User: What surface does this nanobody cover on its target, an HTH crp-type domain-containing protein from a Bacteroidota bacterium?

Target: MFGFNIIKRYCDQNTDLLGTLHTILYNQINGRMATTLLYIDSFKQDYPEIFQLLSRKDIANFAGTSTESAVKLLKTVEKDGLIQLIEKNISIINYEALTEISKRG

Starting nanobody: EVQLVESGGGLVQPGGSLRLSCTASGMISNIQSMGWYRQAPGNQRELAATINYEGYTYYADSVKGRFTISRDKNTVYLQMNSLKPEDTAVYYCHLTLREGPYDTGHYWGQGTQVTVSS

The predicted pose of the binder on its target:
Amino acid sequence: MFGFNIIKRYCDQNTDLLGTLHTILYNQINGRMATTLLYIDSFKQDYPEIFQLLSRKDIANFAGTSTESAVKLLKTVEKDGLIQLIEKNISIINYEALTEISKRG
Amino acid sequence: EVQLVESGGGLVQPGGSLRLSCTASGMISNIQSMGWYRQAPGNQRELAATINYEGYTYYADSVKGRFTISRDKNTVYLQMNSLKPEDTAVYYCHLTLREGPYDTGHYWGQGTQVTVSS
């Protein structure tokens, strides 16, 4: 539970900051989602079920967006071949492209 | 230092087959994915096939059904069947390593030429 509590706390904190800043940073949501996916994925080799323990609301809070926007964005990056949504798991397919998107945010 | 050594390219007739291999050596830890990109003259480099540490594979639409990617430890293979002239390109091995919570290492091979010509 240690790693999951840290990630959940980080998502909550990031949502508070981004809620204040999002009027200014609205066009950076795609980069923040890419960063969020890469960050959570960094724990998956030690905690293979981490995406299953994080709701779409948790992921959205971490990225500083609504749950609806996060779900739509996840489907978009899946359609583009960058990730696969497999049950409750998110598998990163194109690390190069996702990393480049994260640098834009 | 991480090194990628590619082999298996060459000249082949349309309809032929080639098998590319790429072995990663050096300080290899936490492989996230290995894959193959290709770049034809005058074009941007594009992802042809990749396999991640979970075993999931991806193929570009232009190669689906003809190419098969596989991995054994630090070596990735690309079996290329039913080759077409449009498959002519330099093929680059790509390796992604997790180097820290915020650090993704990206490494490229030198490229191997594949030429499909009568």

Advisor: It covers helical surface around target Leu38 to Gln45 and Tyr95 to Thr99, plus strand and loop residues between Gly81 and Ile93. Numbering is sequential along each chain, without an antibody scheme. All structures and changes in binding here come from computation, not measurement.

User: What happens with tyrosine in place of His106 in the binder's CDR3?

Advisor: His106 touches target Tyr95 and hydrogen-bonds to Glu96 and Thr99. Predicted binding is essentially unchanged, so the starting design remains the running best. Tyrosine keeps the bond to target Thr99, while binder His94 picks up one to target Glu96, perhaps offsetting the losses.

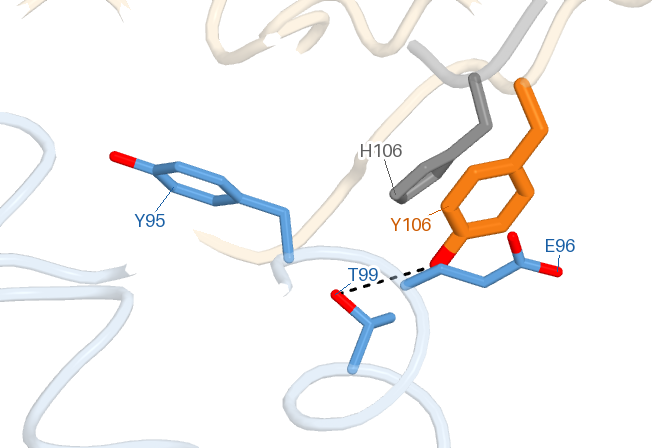
Tyrosine (orange) in place of binder His106 (gray), with target Tyr95, Glu96 and Thr99 (blue). These views use one predicted model apiece and draw its polar contacts as dashes; the text goes by what most predictions agree on, which may be fewer bonds.

User: And tyrosine in place of Gln32 in CDR1?

Advisor: Gln32 hydrogen-bonds to target Asp41 and rests against Tyr95. The variant underperforms in silico and is set aside. It has no reliable docked position, so a poor fit for the bulky ring is only a guess.

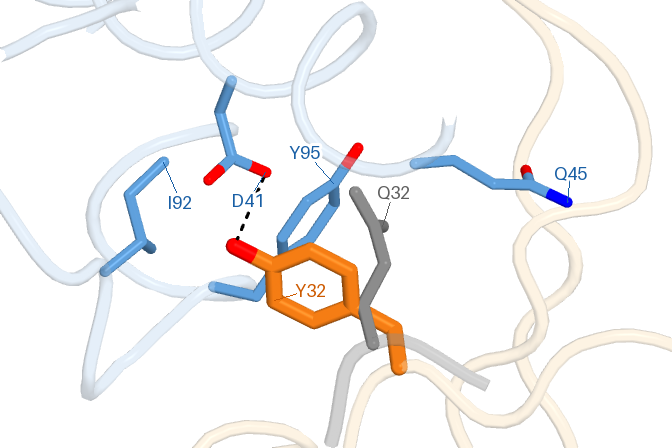
Tyrosine in place of binder Gln32, with target Asp41, Gln45, Ile92 and Tyr95.

User: What about leucine in place of Asn52 together with alanine in place of Tyr58, both in CDR2?

Advisor: Asn52 hydrogen-bonds to target Ser91 and the Ile92 backbone, while binder Tyr58 lies against target Gly81 and Ile93. Predicted binding is sharply reduced, and the binder's placement is uncertain. Leucine's side chain cannot form those bonds, which may matter, but the two substitutions' effects cannot be separated.

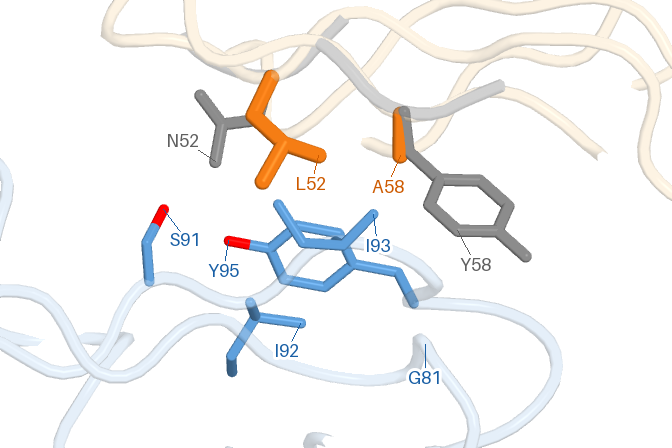
Leucine and alanine in place of binder Asn52 and Tyr58, overlaid on the earlier pose, with target Gly81, Ser91, Ile92 and Ile93.

User: How does phenylalanine in place of Thr104 in CDR3 fare?

Advisor: Thr104 only grazes target Leu38 and Thr99. The modelled interaction gets stronger, making this the running best. The ring settles against target Leu38, Tyr95 and Thr99, probably burying nonpolar surface that threonine leaves open. Elsewhere, a few contacts drop away, and the binder's Thr57 backbone gains a hydrogen bond to target Gln84.

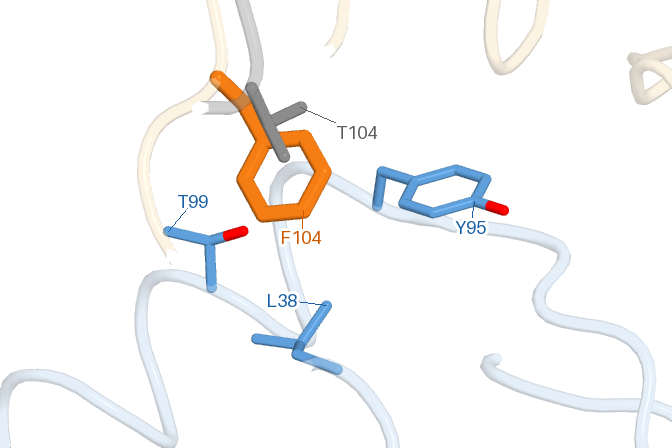
Phenylalanine in place of binder Thr104, with target Leu38, Tyr95 and Thr99.

User: And threonine in place of Ser33 in CDR1?

Advisor: In the running best, Ser33 scarcely reaches target Tyr95. Predicted binding is improved, and the substitution is carried forward. Threonine sits against that ring, plausibly through its extra methyl group, and binder Tyr102 gains contact with target Leu38.

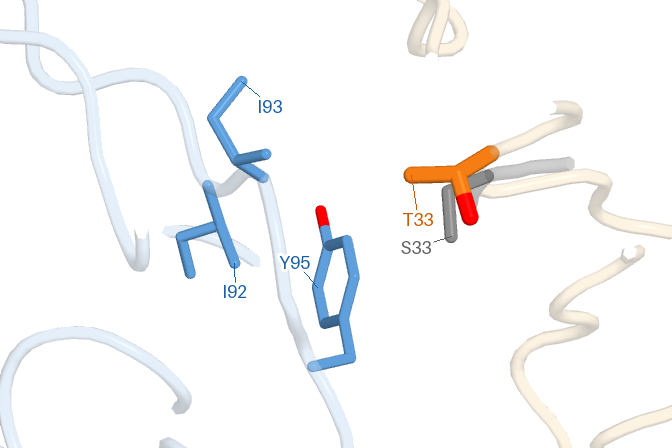
Threonine in place of binder Ser33, with target Ile92, Ile93 and Tyr95.

User: Suppose the binder takes aspartate in place of Tyr58 and tyrosine in place of His106?

Advisor: Tyr58 leans on target Gly81 and Ile93, and His106 now rests on target Glu96. The pair outperforms the running best in silico, and both are kept. Tyr106 retains the contact with target Glu96, while Asp58 merely brushes target Gly81, Gln84 and Ile93. These contacts do not explain the gain.

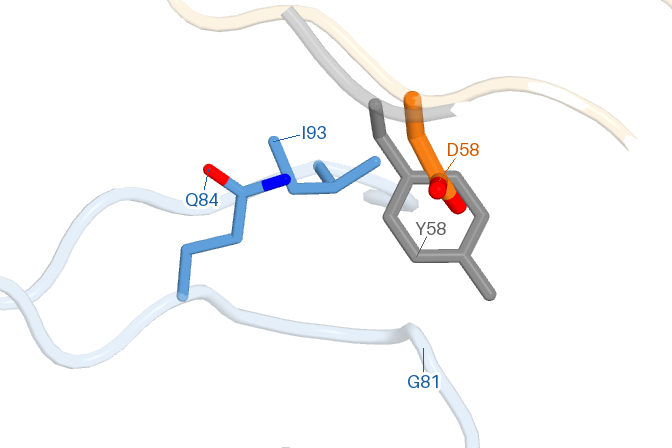
Aspartate in place of binder Tyr58, with target Gly81, Gln84 and Ile93.

User: What if tyrosine goes back in place of binder Asp58?

Advisor: Asp58 has only those glancing contacts. The reversal is predicted to diminish binding, so aspartate stays, being favored at least alongside binder Tyr106. Tyrosine touches target Gly81, Gln84 and Ile93 more fully, but binder Asn52 and Tyr53 lose hydrogen bonds to target Ile92 and Asp41, respectively. The ring may nudge CDR2 out of position.

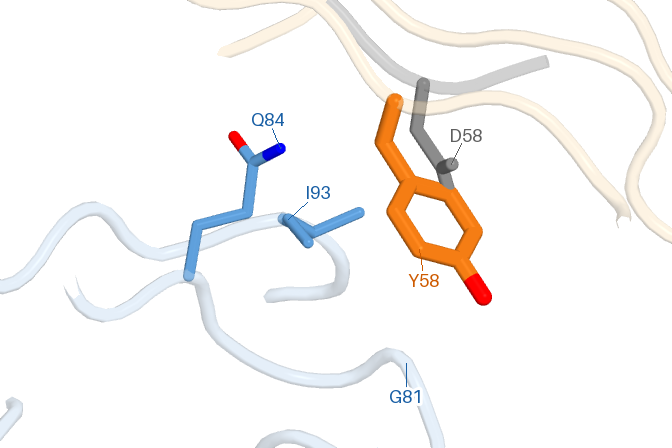
Tyrosine in place of binder Asp58, with target Gly81, Gln84 and Ile93.

User: What does lysine in place of Glu54 in CDR2 do?

Advisor: Glu54 forms a salt bridge with target Lys44 and hydrogen-bonds to Asn89 and Ser91, though it lies near the similarly charged Asp41. The modelled interaction gets much weaker, with no dependable pose. Reversing the charge likely turns attraction to target Lys44 into repulsion.

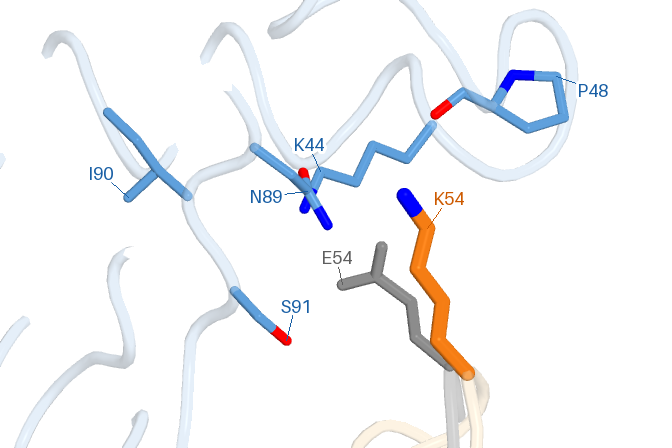
Lysine in place of binder Glu54, overlaid on the earlier pose, with target Lys44, Asn89 and Ser91.

User: And glutamate in place of Thr50 in CDR2?

Advisor: Thr50 makes marginal contact with target Ile93. Predicted binding is greatly reduced. Glutamate also only skims that residue, while binder Asp58 gains contact with it. The contacts explain little, though placing a charge beside a nonpolar side chain may be costly.

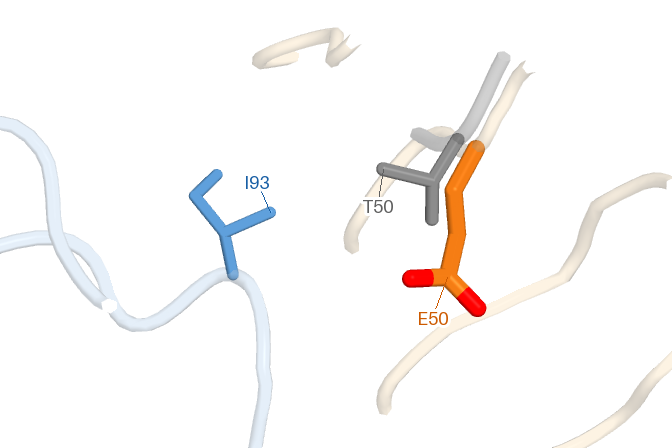
Glutamate in place of binder Thr50, with target Ile93.

User: How about phenylalanine in place of Tyr53 in CDR2?

Advisor: Tyr53 hydrogen-bonds to target Asp41 and lies along Lys44. This substitution is predicted to boost binding and joins the running best. Phenylalanine keeps the contact with target Lys44 and gives up the bond, suggesting that the hydroxyl does not repay the cost of shedding its water.

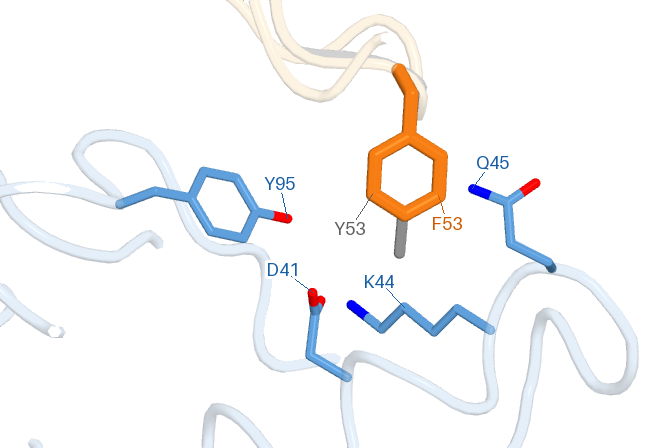
Phenylalanine in place of binder Tyr53, with target Asp41, Lys44, Gln45 and Tyr95.

User: What comes of leucine in place of Arg98 in CDR3?

Advisor: Arg98 makes a salt bridge with target Asp41 and touches Ser42. The variant underperforms by a wide margin in silico. Leucine still meets target Ser42, and CDR1 gains contacts with target Gln45 and Asp41, but these apparently cannot replace the charge pair.

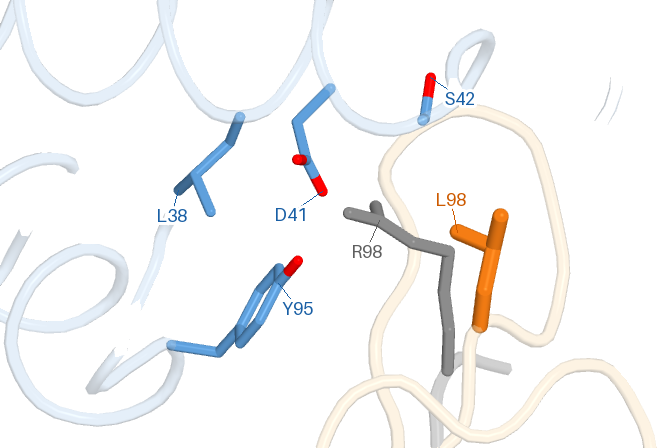
Leucine in place of binder Arg98, with target Leu38, Asp41, Ser42 and Tyr95.

User: And tyrosine in place of binder Arg98?

Advisor: The running best still has arginine against target Asp41 and Ser42. With tyrosine, predicted binding is steeply reduced, and no trustworthy pose emerges. Both replacements are neutral, which points to the positive charge as the likely requirement.

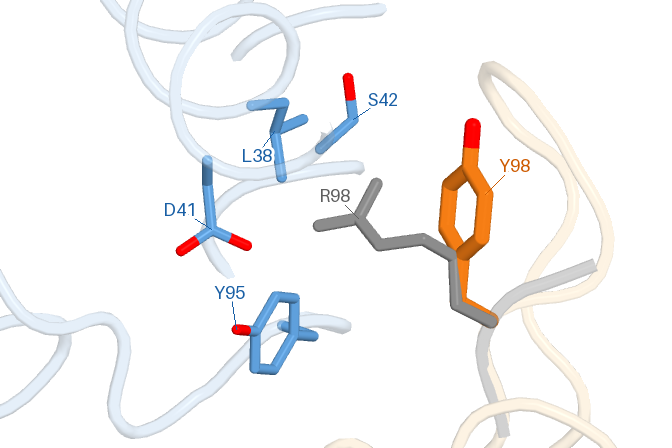
Tyrosine in place of binder Arg98, overlaid on the earlier pose, with target Leu38, Asp41, Ser42 and Tyr95.

User: What about tyrosine in place of binder Phe104?

Advisor: Phe104 nestles against target Leu38 and Tyr95. The modelled interaction gets weaker, so phenylalanine stays. Tyrosine keeps both contacts, but binder Arg98 loses its salt bridge and binder Tyr102 loses contact with target Thr35. The added hydroxyl may unsettle the neighboring CDR3 side chains.

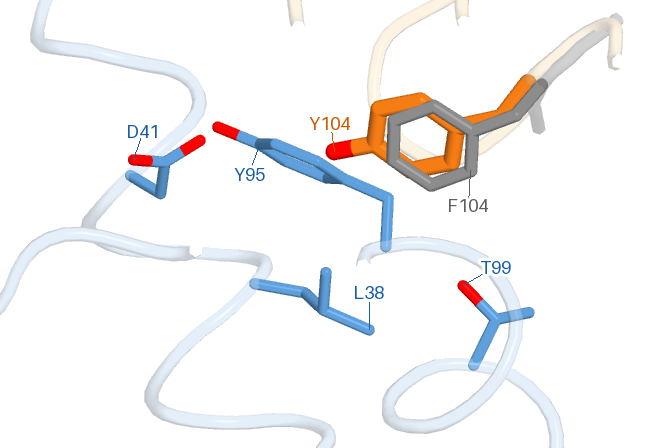
Tyrosine in place of binder Phe104, with target Leu38, Asp41, Tyr95 and Thr99.

User: How does threonine in place of binder Asn52 fare?

Advisor: Asn52 holds its hydrogen bonds to target Ser91 and the Ile92 backbone. The substitution is predicted to diminish binding. Threonine hardly reaches either, and binder Glu54 loses its bonds to target Asn89 and Ser91, although binder Tyr56 gains one to that asparagine. The binder's Asn52 amide probably organizes this polar network.

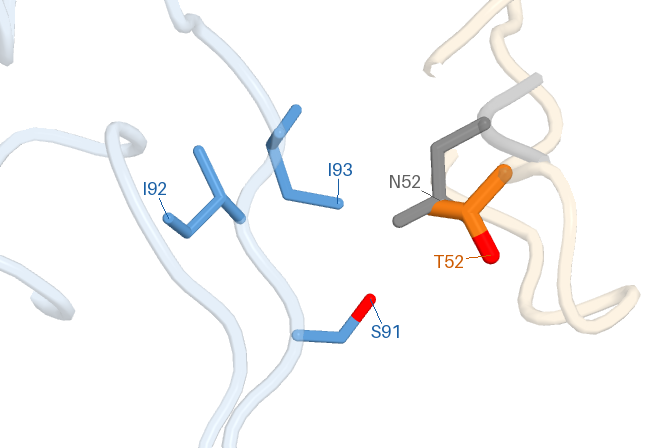
Threonine in place of binder Asn52, with target Ser91, Ile92 and Ile93.

User: What if the binder has alanine in place of Thr33 plus leucine in place of Arg98?

Advisor: Thr33 rests on target Tyr95, and Arg98 engages target Asp41 and Ser42. The modelled interaction gets far weaker. Contacts with target Tyr95 and Ser42 persist, but the salt bridge goes, and binder Gln32 switches its hydrogen bond from target Tyr95 to Asp41. Leucine alone carries a large penalty, so alanine's share is unclear.

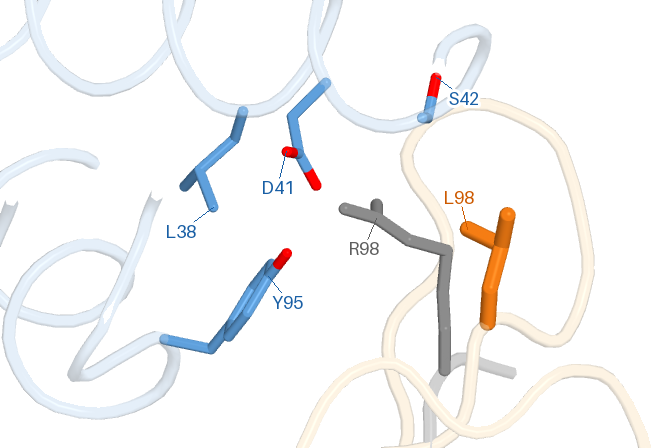
Leucine in place of binder Arg98, with target Leu38, Asp41, Ser42 and Tyr95.

User: And aspartate in place of Asn30 in CDR1?

Advisor: Asn30 has just a faint contact with target Gln45. Predicted binding is heavily reduced, and the variant cannot be placed with confidence. So slight a contact does not explain this, though the added negative charge may be unwelcome.

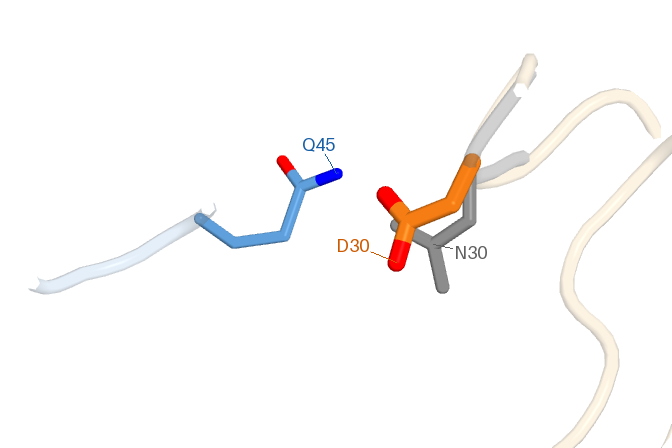
Aspartate in place of binder Asn30, overlaid on the earlier pose, with target Gln45.

User: Which design is best overall, and what does this target want from a binder?

Advisor: The best carries Thr33, Phe53, Asp58, Phe104 and Tyr106. It far outperforms the starting nanobody in silico, with a confidently predicted interface.

Its sequence: EVQLVESGGGLVQPGGSLRLSCTASGMISNIQTMGWYRQAPGNQRELAATINFEGYTDYADSVKGRFTISRDKNTVYLQMNSLKPEDTAVYYCHLTLREGPYDFGYYWGQGTQVTVSS

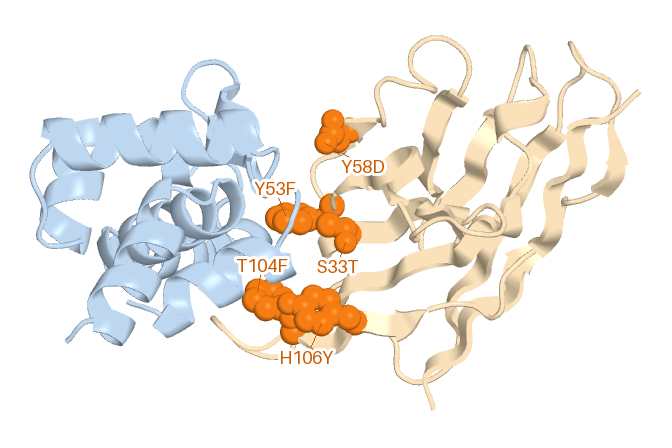
The final complex, with the target pale blue, the binder pale orange and side chains that differ from the start as orange spheres.

The predictions favor two charge pairs: binder Arg98 with target Asp41, and binder Glu54 with target Lys44. They also favor an amide at binder position 52, bonding to the target strand at Ser91 and Ile92. Around these, they prefer nonpolar contact: Phe104 on target Leu38 and Tyr95, Thr33 on target Tyr95, and Phe53 on target Lys44. Aspartate is preferred to tyrosine at binder position 58 despite touching less, while Tyr106 shows no benefit on its own.

In the binder, the predictions argue against removing the charge at 98, reversing it at 54, adding acidic residues at 30 or 50, using threonine at 52, or placing tyrosine at 32, 53 or 104.